# Designing a minibinder against a DUF4142 domain-containing protein

The target is a DUF4142 domain-containing protein from *Polyangium*.

Target sequence: MNKFFMAIMLATMGMSSVALAETPEEEAAAELAVAYDDAQFVKAAASSNLWSVKAARLAVRLAKNSKVEALALQDLAEHVNVTEGIEALAGKFGVEMPTELEPLGESLFQRLSNLQGNRFDRAYLHTVIESHRYDVAILSLALSSSRDADVKAFAEKNLPILRGHLDAAQEILRTLPQE

Starting binder sequence: DDDEEMIEEIKEVKKAISKIYKKLMAKLKEKLKNESDPEKKKKIKKMISETFYIAQQLLFLIRLMLALLKERS

Folding the sequences together gives this model.
């Protein structure tokens, strides 16, 4: 596969344009593709997944809107399953699974936890949208860049699930009151 | 207003992180290209991979911060 097709694949997976780098952000994305490493992917996925599990668990308890609660339950169940897949990859690549959020992540979690009602629902959905955009981007990079069959299988399995959650969060957010 | 100004300042921080990341990565790639010792090349490759992870984590957390700031009353 030549560099032109590689650039198109990365751009269509939600990464900035890479091989056609016309901006500093596009050049950075091209350099990310060169720097890909399975162990670092597993670390990034584990960190993001920990946020998603904690945020979804919180939303199951705090969501006011029934569609938000239903999404949180579904997101929690799916990210708990993702944890098992990440643990297997972590064992393979010698990655330590995180048990706590980083200090900034914990601070952001506390800010989310202090919201109520419609404001909580909207904030939670915004965090779902952003975290799933991130997850889609890093799994897409892993799928296109990894030479490890288990990493590729993990990415192939979870990408459509994550895209589905992203789309659902965006749809629910459009139906909530704006305040 | 203050919230809108804070959001714009955080967006500028995000751009600065991306620029610093690009400069650091370019330097590490140049060092890798000019290095002939296999053991030192392996160490530089590890630094490149760790720099990728740190940048991604910072940018991920900034995305969450912007998401939470949008829902202020």

All structures and changes in binding described here are computational predictions, and none has been confirmed by measurement.

## The central turns of helix 2

The interface after S49L is plausibly less stable than in the starting design. Binder Ser49 rests against target Asp37, whereas leucine spreads across Ala35, Tyr36, Asp37 and Gln40. The binder shifts, and its Tyr53, Phe60 and Leu68 lose target Lys43, Ser48 and Thr127, respectively. A bulky hydrocarbon may fit this partly polar loop only at a cost elsewhere.

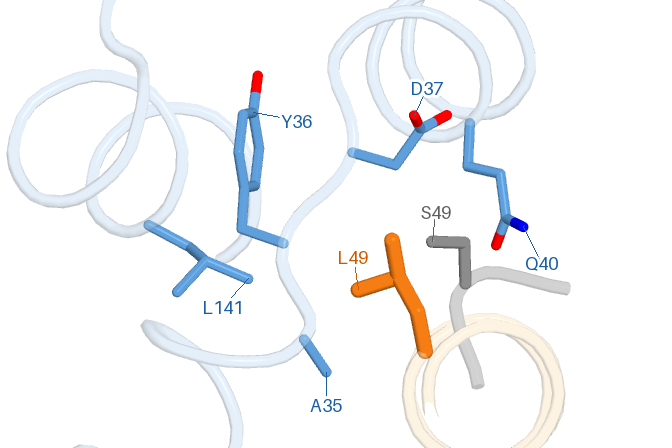
S49L beside target Ala35, Tyr36, Asp37 and Gln40, with the old side chain gray, the new one orange and target residues blue. Throughout, dashed lines are the polar contacts of just the one model drawn; the description keeps to bonds found in a majority of the models.

With S49N/F52V, the binder is predicted to grip the target about as well as before. Asn49 only grazes the loop around target Asp37, and the smaller Val52 gives up phenylalanine's packing on target Leu32, Ala35 and Leu141. The contacts do not explain why this loss is tolerated, and neither edit is kept.

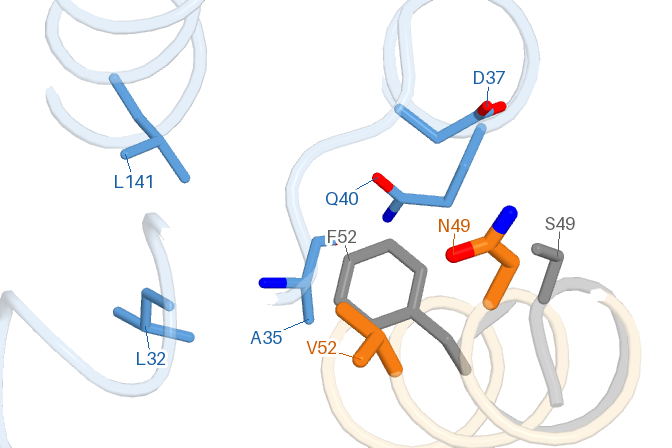
S49N/F52V near target Leu32, Ala35, Asp37, Gln40 and Leu141.

For the Y53H variant, binding probably persists unchanged. Binder Tyr53 lies on target Gln40, Lys43 and Ala44, while the shorter histidine just brushes Gln40 and Ala44. A new contact between binder Leu64 and target Leu108 may offset the loss. Tyrosine stays.

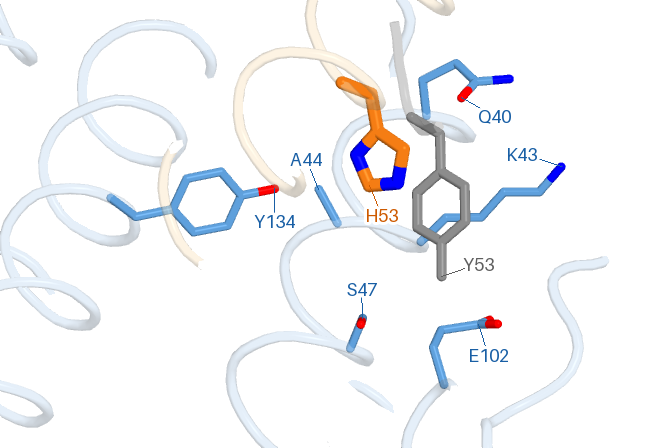
Y53H facing target Gln40, Lys43 and Ala44.

Q56M is predicted to benefit binding. Binder Gln56 scarcely reaches target Leu32 and Tyr134, but methionine packs against the Tyr134 ring, and the adjusted pose brings binder Leu64 onto target Leu108. A flexible, nonpolar side chain likely suits this hydrophobic surface better than an amide does. This variant becomes the working design.

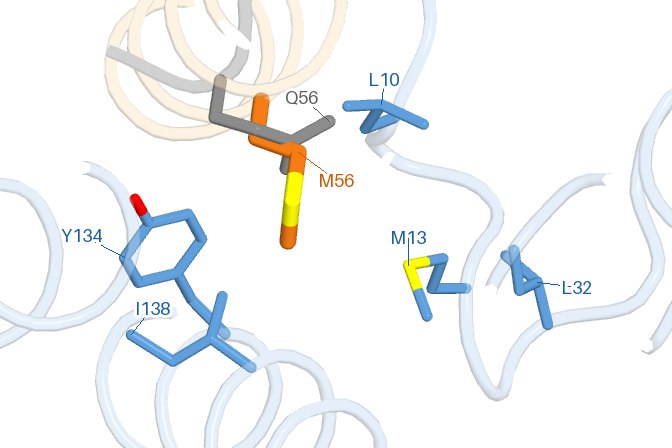
Q56M among target Leu32, Tyr134 and Ile138.

## The C-terminal region and helix 1

When L68W/R72Y is introduced, the modelled complex is weaker than that of the working design. Tyr72 removes a like-charge encounter between binder Arg72 and target Arg111. Trp68, however, keeps only target Leu108 and Arg111 of leucine's partners, exchanging Leu112 and Thr127 for Leu115. Binder Glu71 also loses its hydrogen bond to target His126. The indole may be too large here, although the two edits cannot be separated. Both are dropped.

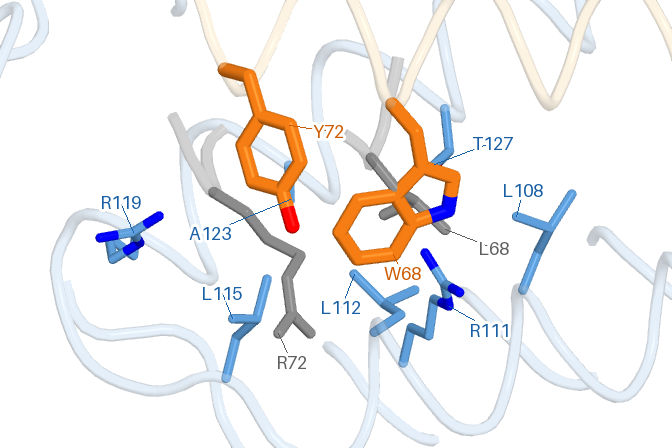
L68W/R72Y near target Leu108, Arg111, Leu112, Leu115, Arg119 and Thr127.

After K14L/S18T, the interface is plausibly as stable as before. In this pose, neither helix 1 position touches the target consistently, with either the old or the new residue, which may explain the indifference. The working design retains Lys14 and Ser18.

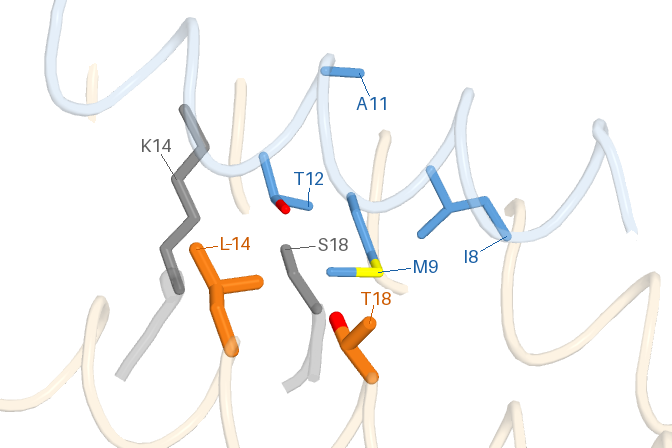
K14L/S18T with target Ile8, Met9, Ala11 and Thr12.

With R63F, the binder is expected to grip the target better. Arg63, in helix 2, forms a salt bridge with target Glu130. Phenylalanine gives up that pairing but still packs on the glutamate, and binder Tyr21 and Leu59 gain contact with target Met13. An exposed salt bridge often contributes little because water competes for both charges, so added nonpolar packing may outweigh it. R63F joins the working design.

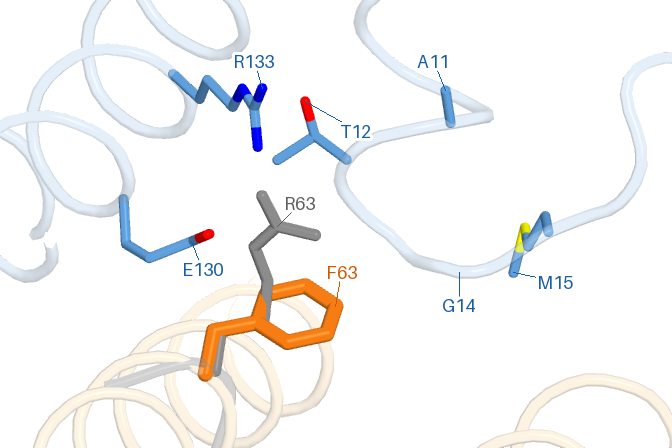
R63F beside target Glu130 and Arg133.

For the A67G variant, binding probably stays about the same. Binder Ala67 makes only glancing contact with target His126 and Glu130, and glycine remains similarly peripheral. Helix 1 meanwhile trades contacts with target Met13 and Met15 for others with Glu31 and Leu32, to no evident net advantage. The edit is not adopted here.

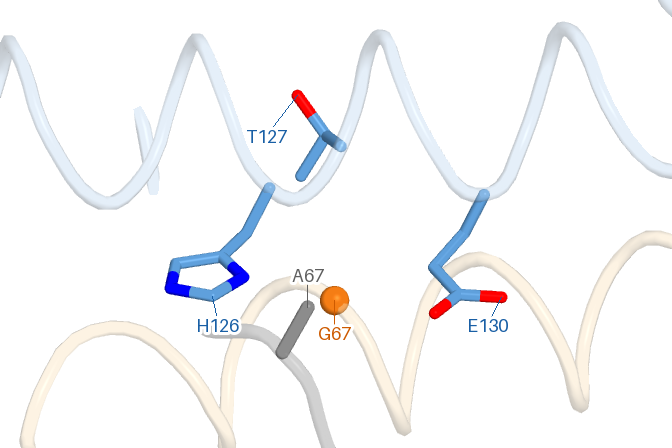
A67G opposite target His126, Thr127 and Glu130.

## The face of helix 2 over target Leu32 and Tyr134

F52Q/Q57L is predicted to be very harmful to binding. Binder Gln52 keeps target Leu32 and Ala35 but loses phenylalanine's contacts with Met13 and Leu141. Gln57, which lightly touched target Tyr134, becomes a leucine pressed against Glu102. Placing a hydrocarbon beside a carboxylate may be costly, but the loss cannot be assigned to either edit alone. The working design is unchanged.

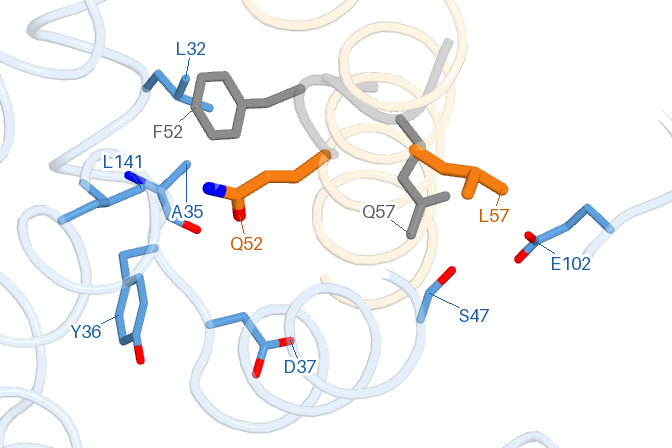
F52Q/Q57L with target Leu32, Ala35, Glu102 and Leu141.

When L59F/F60H is introduced, the predicted complex is tighter. Binder Leu59 touched target Met13, whereas Phe59 settles among Ala28, Glu31, Leu32 and Tyr134. His60 keeps the contact that Phe60 made with target Tyr134 and exchanges Ser131 for Ser48 and Trp51. As the binder moves, its Lys14 forms salt bridges with target Glu27 and Glu31, and its Ser18 meets Glu31. A larger ring at 59 and a smaller, more polar one at 60 appear to complement this surface together, and both are carried forward.

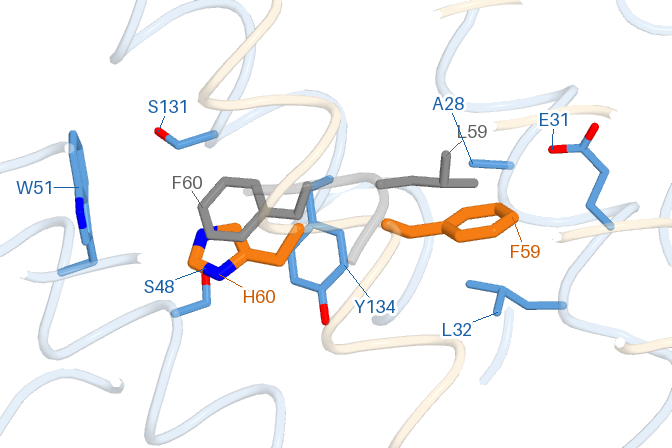
L59F/F60H against target Ala28, Glu31, Leu32, Ser48, Trp51 and Tyr134.

## The acidic patches and the Trp51 surface of the target

The interface after S18D/S49N is plausibly far less stable, and no reliable bound arrangement emerges. In the working design, binder Ser18 lies against target Glu31, and Ser49 hydrogen-bonds to target Asp37 and Gln40. Aspartate at 18 could be repelled by Glu31, while asparagine could disturb the bonds at 49. Asn49 was tolerated earlier, though in a different background. Both serines are retained.

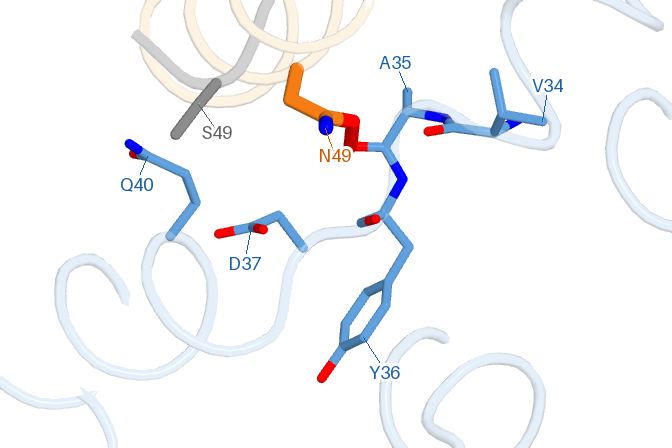
The S49N edit of this variant, by target Ala35, Tyr36, Asp37 and Gln40.

With E50L/L64V, the binder is predicted to grip the target far worse, and its placement is again uncertain. Binder Glu50 only skims target Gln40, whereas Leu64 packs on target Trp51 and Leu108. Valine is shorter and less favorable in a helix, so it may fail to bridge these residues, though E50L could also contribute. The pair is discarded.

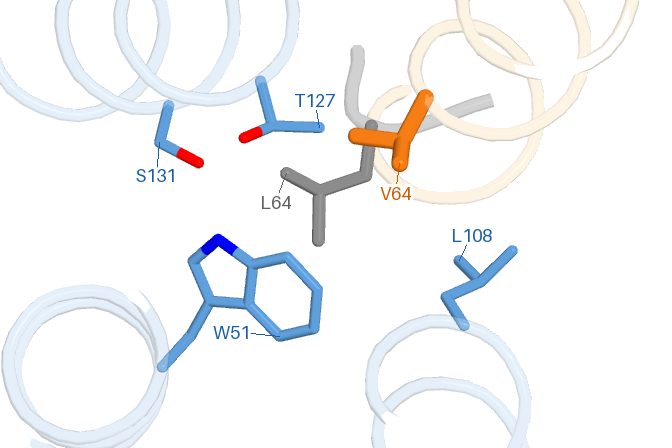
The L64V edit of this variant, near target Trp51 and Leu108.

For the L64F/L68Y variant, binding probably deteriorates sharply. The two binder leucines cover target Trp51, Leu108 and Arg111, and with aromatic rings in their place the complex cannot be modelled with confidence. Crowding is a possible cause, consistent with the earlier variant containing Trp68. The leucines stay.

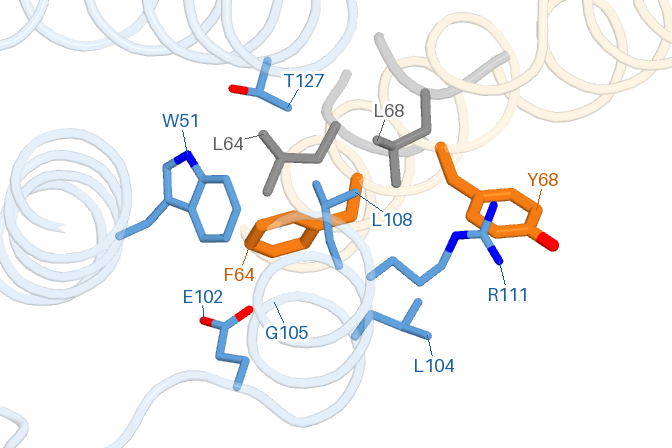
L64F/L68Y near target Trp51, Leu108, Arg111 and Thr127.

## Around target loop 34–37

F52H/H60W is expected to harm binding severely. Binder Phe52 spans target Ala35, Tyr36, Asp37, Gln40 and Leu141, of which histidine keeps only Ala35. Trp60 has the same partners as His60, but the pose changes and binder Lys14 and Ser18 lose their hold on the target glutamates. Reduced packing at 52, extra bulk at 60, or both may be responsible. Neither edit is kept.

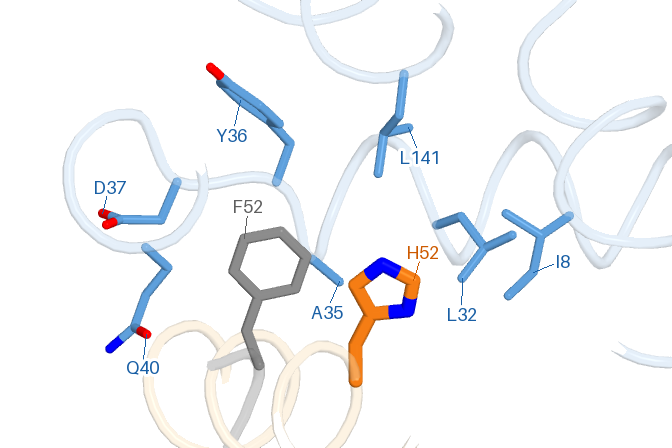
The F52H edit of this variant, beside target Ala35, Tyr36, Asp37, Gln40 and Leu141.

When F52Q/A67G is introduced, the modelled complex is tighter. Binder Gln52 relinquishes target Gln40 and Leu141 but packs along Ala35, Tyr36 and Asp37, hydrogen-bonding to the backbone of the latter two. Gly67 loosens alanine's packing on target His126, Thr127 and Glu130. Binder Gln57 gains a hydrogen bond to target Glu102, while Ser49 loses its bonds to Asp37 and Gln40. The amide at 52 plausibly suits the loop's exposed backbone, but neither edit is isolated in this background. The earlier loss with F52Q/Q57L may therefore reflect Leu57 or the different pose. Both edits are adopted.

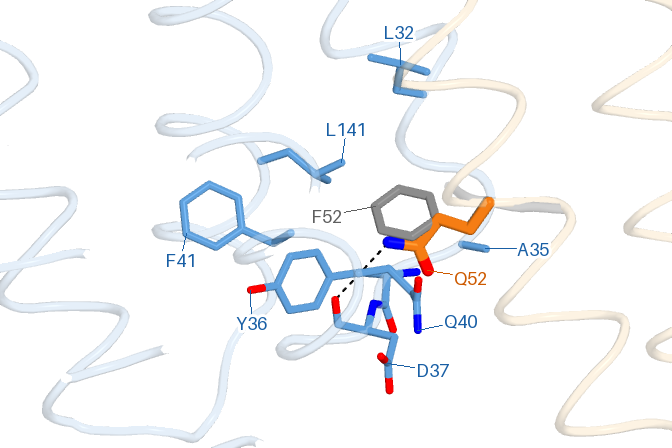
The F52Q edit of this variant, along target Ala35, Tyr36 and Asp37.

## The resulting interface

The best design overall combines F52Q, Q56M, L59F, F60H, R63F and A67G. Its interface is modelled with confidence, and it is predicted to bind far better than the starting design.

Final binder sequence: DDDEEMIEEIKEVKKAISKIYKKLMAKLKEKLKNESDPEKKKKIKKMISETQYIAMQLFHLIFLMLGLLKERS

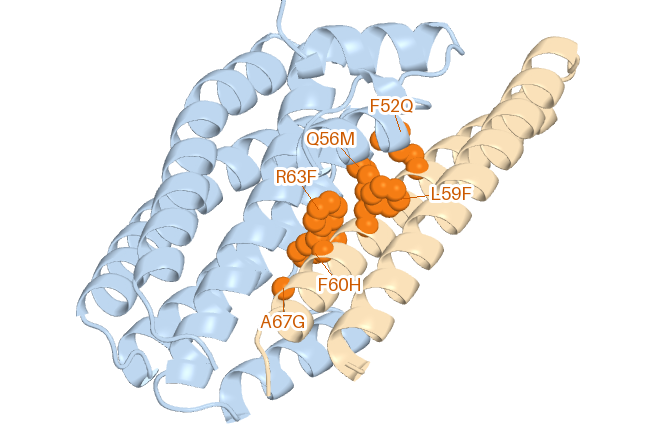
The whole final complex, with the target pale blue, the binder pale orange and side chains that differ from the start as orange spheres.

The predictions favor a binder whose second helix carries the interface, with nonpolar packing around target Leu32 and Tyr134. Met56 and Phe63 are each supported by a single edit, and Phe59 with His60 as a pair. Leucines at binder positions 64 and 68 appear well sized for the patch formed by target Trp51, Leu108 and Leu112.

Around this core, the models favor polar partners: binder Gln52 for the backbone of target Tyr36 and Asp37, Gln57 for Ser47 and Glu102, and Lys14 for Glu27 and Glu31. A small residue seems to suit position 49, while positions 53 and 67 show some tolerance.

They disfavor leucine at 49. On the less direct evidence of paired edits, they also argue against an acid at 18, histidine at 52, leucine at 57, tryptophan at 60, valine at 64, and aromatic rings at 64 or 68.